# A minibinder against a Parahaliea acyl-CoA thioesterase

The target was an acyl-CoA thioesterase from Parahaliea, or possibly one domain of it. Its binding site combined the edge of a β-sheet with a neighbouring helix bearing aromatic and other nonpolar side chains.

Target sequence: MAPPKAFSDTLAVRYSDTDAQGHLYFANYMIYADEVAGHYMASLGLPAMNPQQAPCFFFTVNINCDFIGECVAGDRVLVSVGYRRLGRSSAELGFHLANAASGETLAAGTITQVFVDKDTRRSCAMPADYRQAILRAQPELLPPGKSDPES

Starting binder, 67 residues: MIKIVELEGEGVKIRIVYDEDTDISILEVDFPDKYTLREVLEIVSALVEEYIRQGHSIRISPIRLNN

Structure prediction before any mutation:
């Protein structure tokens, strides 16, 4: 799967994230993707990583991940993220991890989240400022010649 | 040859598909809308590790998880 083009950042594999054999534990590939997704949101001026400032809960309802290559503590990983779909109350984030030195693909997939009102605990629309900022950064998510109907 | 492991717990459904021909594993997870990503991944990890503790093996390529 081709790397998303919207945003990328490089992380060093942390020793605490490896298993007993010294390899990045499988669950932490998605944690690294989420960390860089937070960097992406911060680059847009959005406080998604601060629970007190975030306008709603972001709950994960689906993950798909292809595991292709391994890495060890001290390796540097190029993490690329970008949305594939923005729904009214959900979003699908694409991610791709590669070894920064070799270019070898390590993992790729998607994380799907729903937006949930903190008070009612029911699904709600993606906050408008989040939706607008993401669409400015990724205009390809709009249908050709159309405005976002949720704006 | 395709090998499939399906696990379930806490309202979570996990499907791990390993393709021996390509040496690629696919993790597919479905969750109710009440867990953050970290919570989801903690549940997934616990289910996988309990499966291994029961004497099974699972390949999340390139990593083999064994008892």
């Amino acid at each position: 799967m081709a790397p998303p083009k919207a945003f990328s950042d490089t992380l060093a594999v942390r020793y605490s994230d490896t298993d007993a054999q010294g390899h990045l534990y499988f669950a932490n590939y998605m944690i690294y993707a989420d960390e860089v997704a937070g960097h992406y949101m911060a680059s847009l001026g959005l406080p998604a990583m601060n629970p007190q400032q975030a306008p709603c809960f972001f709950f994960t309802v689906n993950i798909n991940c292809d595991f292709i290559g391994e890495c060890v503590a001290g390796d540097r990983v190029l993490v690329s993220v970008g949305y594939r779909r923005l729904g009214r109350s959900s979003a699908e984030l694409g991610f791709h991890l590669a070894n920064a030195a070799s270019g070898e693909t390590l993992a790729a997939g998607t994380i799907t989240q729903v937006f949930v009102d903190k008070d009612t605990r029911r699904s709600c629309a993606m906050p408008a400022d989040y939706r607008q900022a993401i669409l400015r950064a990724q205009p390809e998510l709009l249908p050709p010649g159309k405005s976002d109907p949720e704006s | 040859m395709i090998k499939i492991v399906e696990l379930e717990g806490e309202g979570v459904k996990i499907r791990i598909v390993y393709d021996e021909d390509t040496d690629i594993s696919i993790l597919e997870v479905d969750f109710p809308d009440k867990y953050t990503l970290r919570e989801v991944l903690e549940i997934v990890s616990a289910l996988v590790e309990e499966y291994i503790r029961q004497g099974h093996s699972i390949r999340i390529s390139p990593i083999r998880l064994n008892n």

In the starting model, the binder's third strand paired with the target strand running from V61 to F67, while its first helix lay against target Y25, F26, M30 and I31. Every structure and binding outcome here was computed, and nothing was measured. A script made each candidate by editing the parent sequence, meaning the best design up to that point. Residues belong to the binder unless marked as the target's.

## The paired strand and the helix beside it

L27F in the strand, Y35F in the following loop and L41F in the helix, applied together, yielded a looser predicted binder. F27 added contact with target M30, and F41 kept the leucine's partners. However, F35 and nearby L37 both lost backbone hydrogen bonds to target T60. That loss may have mattered, but no single edit could be blamed.

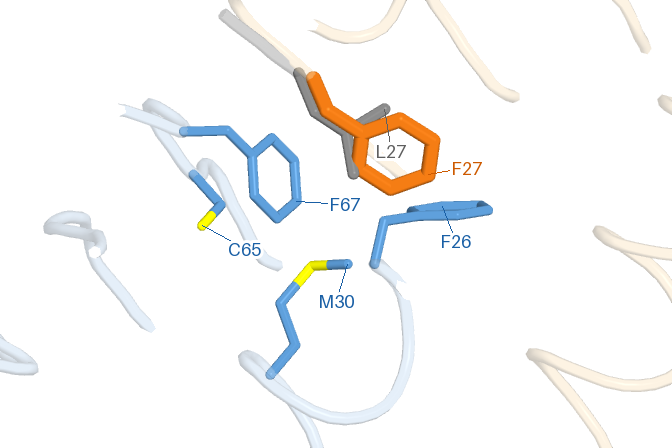
L27F beside target F26, M30, C65 and F67, with the old side chain gray, the new one orange and target residues blue. Throughout, dashed lines are the polar contacts of just the one model drawn; the discussion ignores those that don't recur across predictions.

L27V pushed predicted binding essentially nowhere. The shorter valine kept the backbone bond to target C65 and the contact with target F67, but no longer reached target F26. Valine suits β-strands, which may have offset the lost packing. The parent sequence retained leucine.

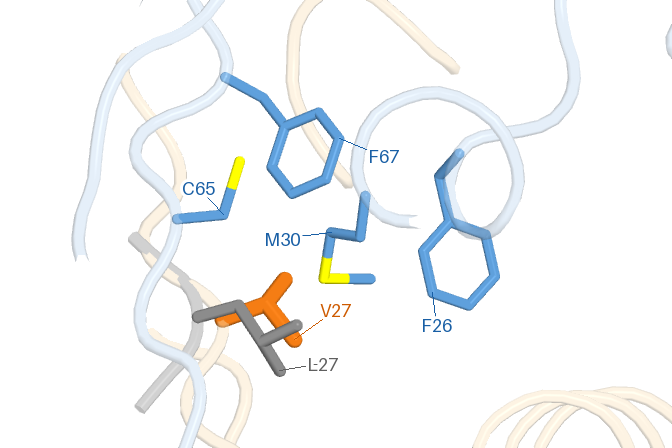
L27V with target F26, M30, C65 and F67.

Relative to the parent sequence, V29I did not appreciably alter the modelled association and was not kept. Either strand residue made backbone bonds to target N62 and I63 and rested against the latter, so the extra methyl group apparently had little to add.

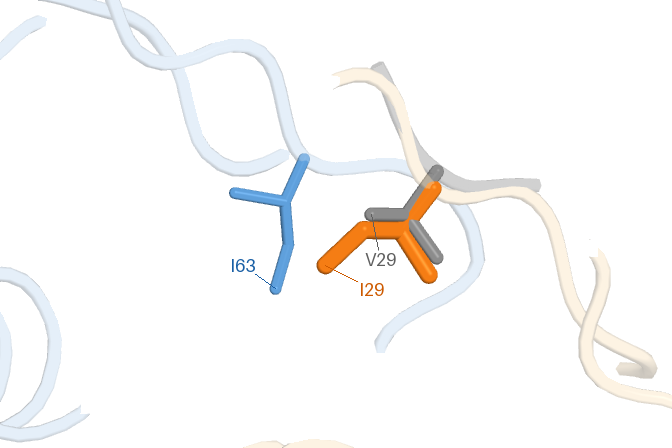
V29I next to target I63.

L37R, in the helix, seemed to disfavor complex formation in the prediction. Leucine had nestled among target D34, T60, I63 and I111, whereas the arginine candidate could not be placed reliably. Burying a long, charged side chain against isoleucines was probably costly, even with an aspartate nearby.

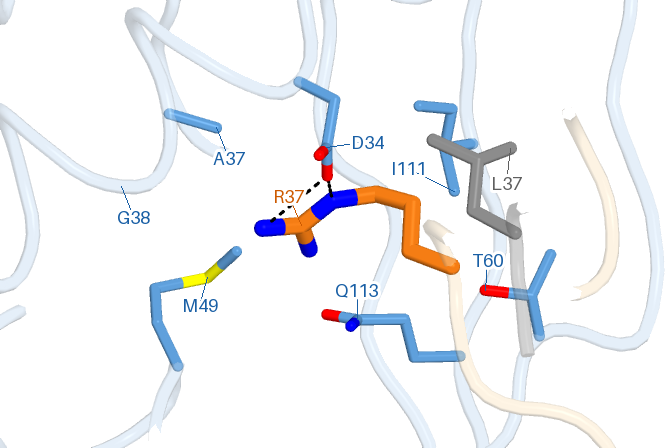
L37R among target D34, T60, I111 and Q113.

V40Y, one helical turn further on, yielded a binder predicted to be about equivalent to the parent sequence, and was dropped. Valine had sat against target T60, which tyrosine only grazed, and R38 and L41 lost some packing. The larger ring evidently brought no better fit.

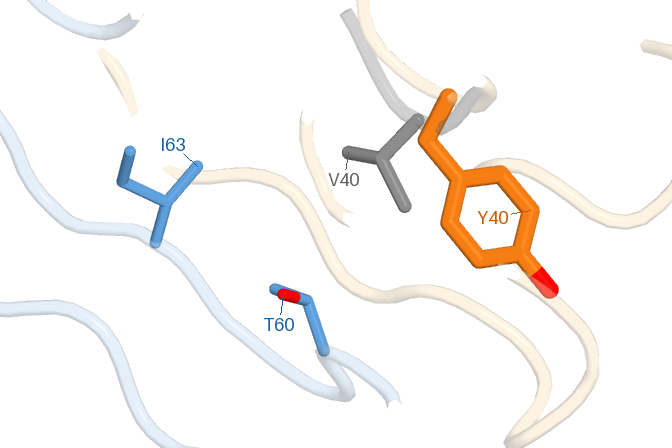
V40Y near target T60 and I63.

## Side chains along the sheet edge

The strand edit E28N pushed predicted binding upward and entered the parent sequence. Glutamate had only brushed target I63 and N64, and asparagine did likewise while also approaching target N62. A shorter, neutral amide may suit these target asparagines, though such faint contacts did not explain the gain.

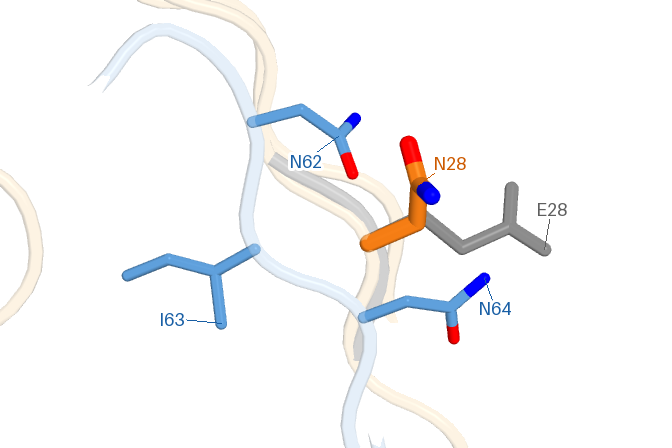
E28N opposite target N62, I63 and N64.

Relative to the new parent sequence, S25V strengthened the modelled association and was carried forward. Serine had held target F67 through a backbone bond alone. Valine kept that bond and added nonpolar contact with the same residue, while N28 gained a hydrogen bond to target N64. A β-branched side chain plausibly steadied this end of the strand.

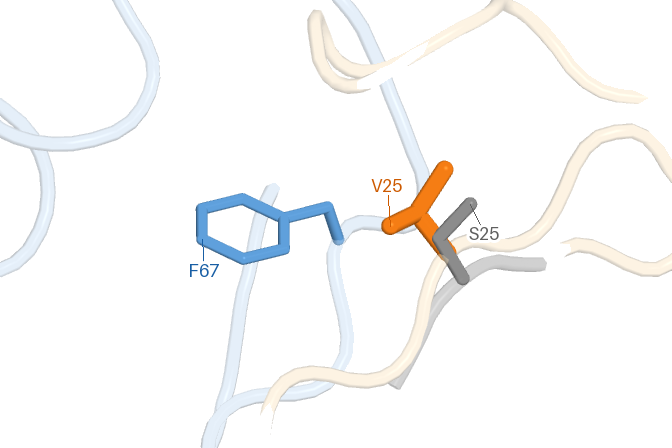
S25V beside target F67.

N28E seemed to disfavor predicted complex formation strongly. Asparagine had been hydrogen-bonded to target N64, and with glutamate restored no dependable binding arrangement emerged. This supported a preference for the neutral amide. Since the starting binder had docked with E28, the size of the penalty probably depended on the surrounding sequence.

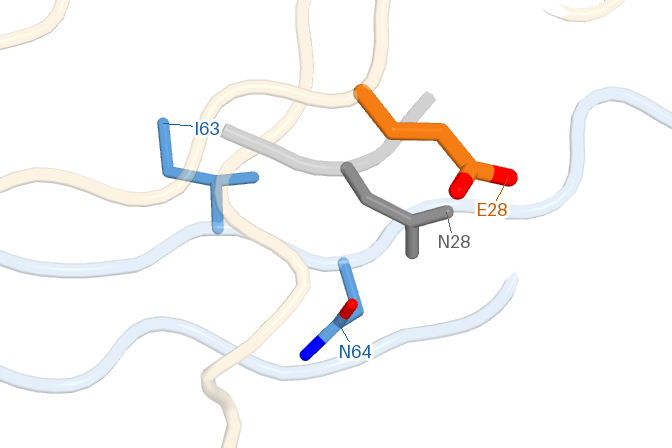
N28E, laid onto the earlier design's pose, with target I63 and N64.

L27F in the strand, L41W in the helix and I60Y in the C-terminal loop yielded a much looser predicted binder. F27 gained contact with target F26, which Y60 also touched, as isoleucine had. W41 kept target A27 and I31 but lost target M30 and I63. Tryptophan may have been too bulky for the leucine's seat, although its effect was not isolated.

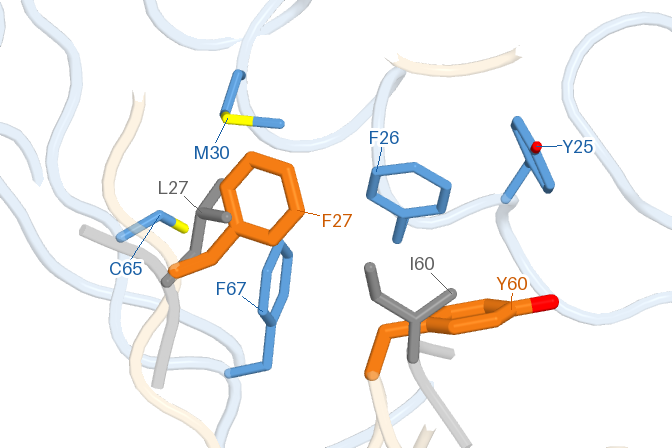
L27F and I60Y with target Y25, F26, M30, C65 and F67.

F31A, at the strand's end, moved computed binding upward and was adopted. Alanine preserved the backbone bond to target V61 and sat snugly against that residue. The aromatic ring was apparently dispensable, and a small side chain may have let the strands meet more comfortably.

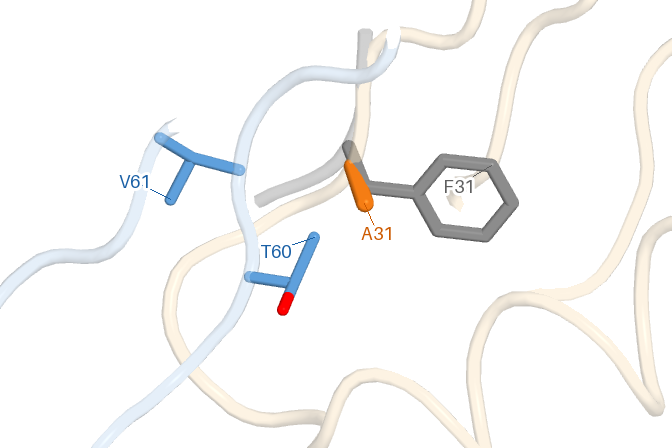
F31A beside target T60 and V61.

## The C-terminal loop and its surroundings

Relative to the parent sequence, D30E in the strand, E42R in the helix and S61P in the loop greatly weakened the predicted association. Beforehand, D30 had hydrogen-bonded to target N62, E42 had lacked a steady partner, and S61 had only skimmed the target. The candidate had no reliable placement. Lengthening the side chain at position 30 or reversing the charge at 42 could each have contributed.

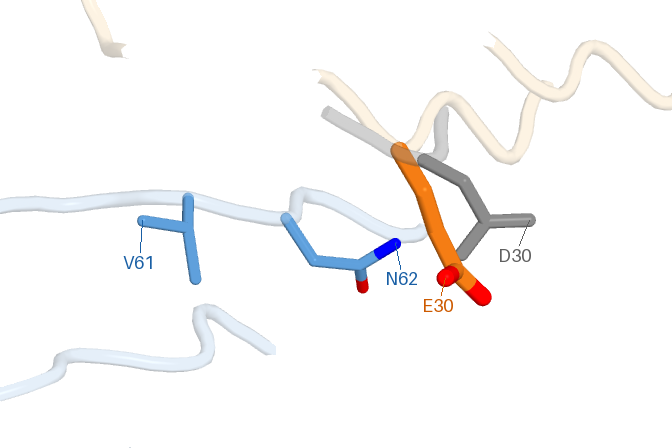
D30E opposite target V61 and N62.

S61P alone seemed to leave modelled complex formation unaffected, so the parent sequence stayed as it was. Proline settled against target F67, while neighbouring P62 gave up that contact and met target Y25. This even trade suggested that the previous candidate's decline involved D30E, E42R or their combination with proline.

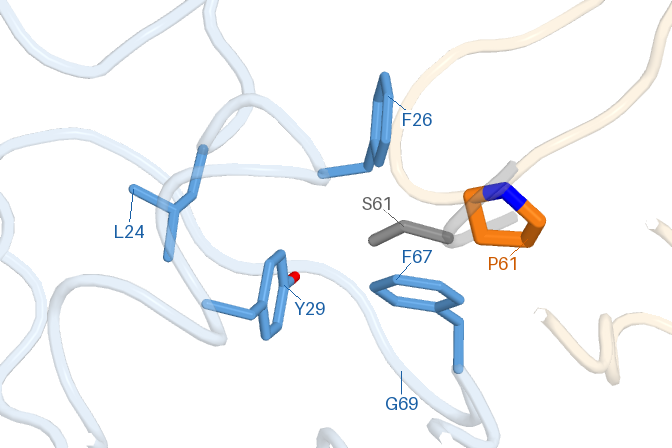
S61P among target L24, F26, Y29, F67 and G69.

V25S and A31R in the strand, applied with P62G in the loop, yielded a far looser predicted binder. The binder shifted: S25 lost target F67, L27 lost its backbone bond to target C65, and R31 bonded to the backbone of target T60 in place of target V61. G62 made only glancing contacts where proline had lain along target F67 to E70. Disrupted strand pairing was a likely cause, though it could not be assigned to one edit.

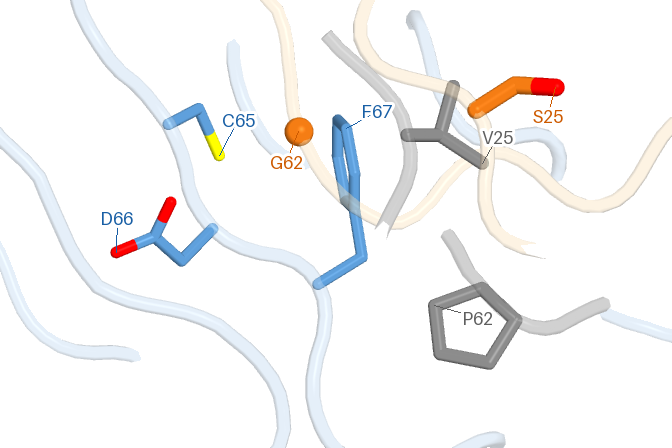
P62G and V25S with target C65, D66 and F67, the old binder laid onto the new pose.

V48I in the helix, together with S61P and P62G, pushed predicted binding upward, and all three were kept. I48 pressed against target F26, which valine had scarcely reached. P61 formed a backbone bond with target F26 and nestled among target F26, Y29 and F67. G62 touched little, but I63 gained contact with target Y25. Because S61P alone had been neutral, glycine's flexibility, the larger I48 or both may have helped seat the loop on this aromatic patch.

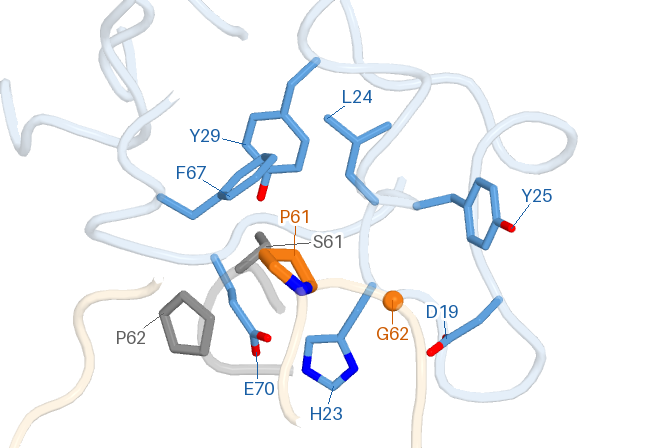
S61P and P62G with target D19, H23, L24, Y25, Y29, F67 and E70.

## The strand-to-helix loop and the wider interface

Relative to the parent sequence, Y35N sharply weakened the computed association. Tyrosine in this connecting loop had made a backbone bond to target T60, and the asparagine candidate could not be docked with confidence. Asparagine has the same backbone groups, so that contact did not explain the result. The ring may have supported the loop's shape.

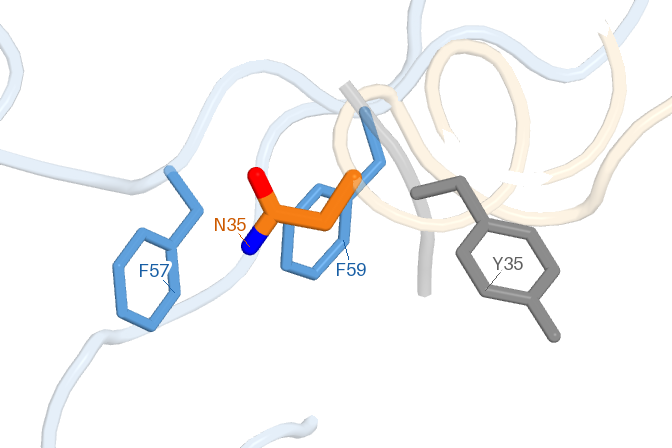
Y35N, laid onto the earlier design's pose, near target F57 and F59.

D33P, in the same loop, seemed to leave predicted complex formation unchanged and was not retained. Both residues lay at the fringe of target F59, V61, V114 and V116, presumably too loosely engaged for charge or rigidity to matter much.

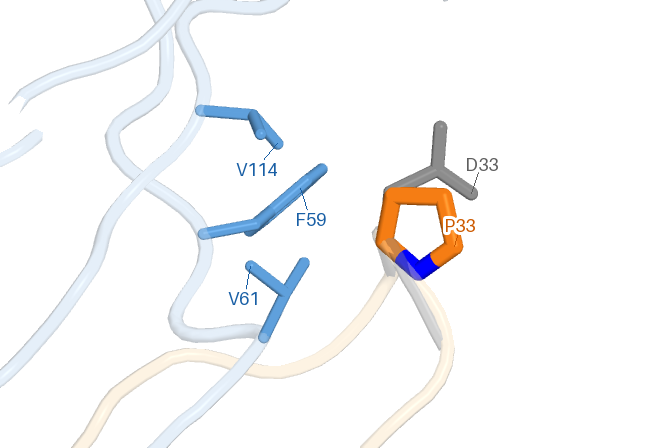
D33P near target F59, V61 and V114.

V25T in the strand, with the loop edits D33P and P61M, yielded a much looser binder in the model. The candidate docked differently, leaving T25 and P33 without steady contacts. M61 made a backbone bond to target F67 but lacked proline's aromatic contacts. Since D33P alone had been tolerated, the more polar threonine or the loss of P61 was the likelier cause.

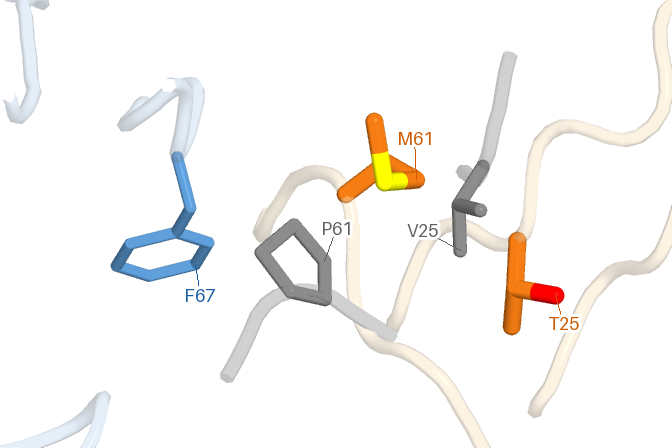
P61M and V25T with target F67, the old binder laid onto the new pose.

V29N, in the middle of the strand, pushed predicted binding downward. Its bonds to target N62 and I63 and its packing against the latter all persisted, so the contacts offered no explanation. Asparagine is more polar and less suited to strands than valine or isoleucine, which may account for the difference.

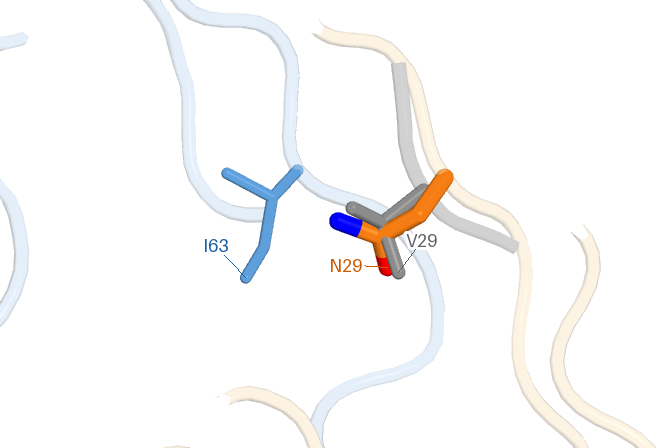
V29N next to target I63.

Relative to the parent sequence, the helix edit E49M did not noticeably alter the modelled association and was not kept. Glutamate had only brushed target Y25, and methionine found no steady partner, consistent with a peripheral position.

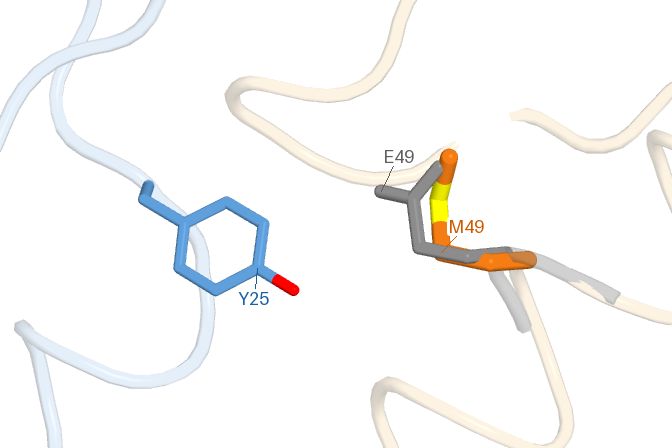
E49M near target Y25.

## The interface as a whole

The best design carried S25V, E28N, F31A, V48I, S61P and P62G. It was predicted to bind far better than the starting binder, with a confidently modelled interface.

Final sequence: MIKIVELEGEGVKIRIVYDEDTDIVILNVDAPDKYTLREVLEIVSALIEEYIRQGHSIRIPGIRLNN

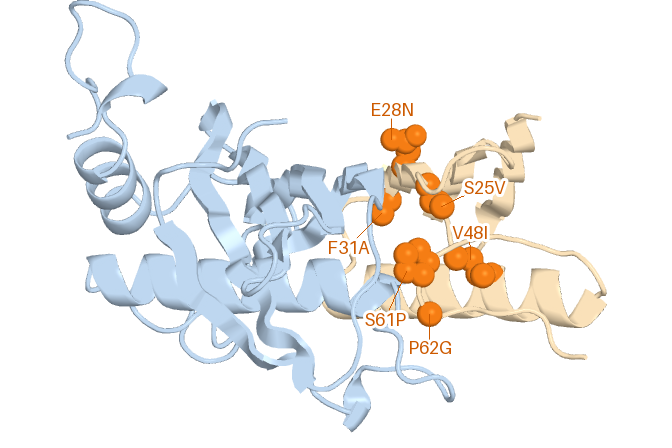
The final complex, with the target pale blue, the binder pale orange and side chains that differ from the start as orange spheres.

The predictions favored a binder strand whose backbone at positions 25, 27, 29 and 31 paired with target F67, C65, I63 and V61, respectively. The preferred side chains were nonpolar and modest in size: valine at 25, leucine or valine at 27, valine or isoleucine at 29, and alanine at 31. Between them, the short polar N28 and D30 hydrogen-bonded to target N64 and N62.

Beside the strand, the models favored tyrosine at 35 and leucines at 37 and 41, with both leucines reaching target I63. The aromatic patch around target F26 was best covered by I48 and a loop containing I60, P61, G62 and I63, with the edits at 48, 61 and 62 supported only as a set. The substitutions tried singly at 33, 40 and 49 made little difference.

The predictions argued against glutamate at 28, asparagine at 29 or 35, and arginine at 37. They also disfavored combinations that put aromatic rings at both 27 and 41, returned a polar residue to 25, or included D30E with E42R, although the individual costs within those combinations remained unresolved.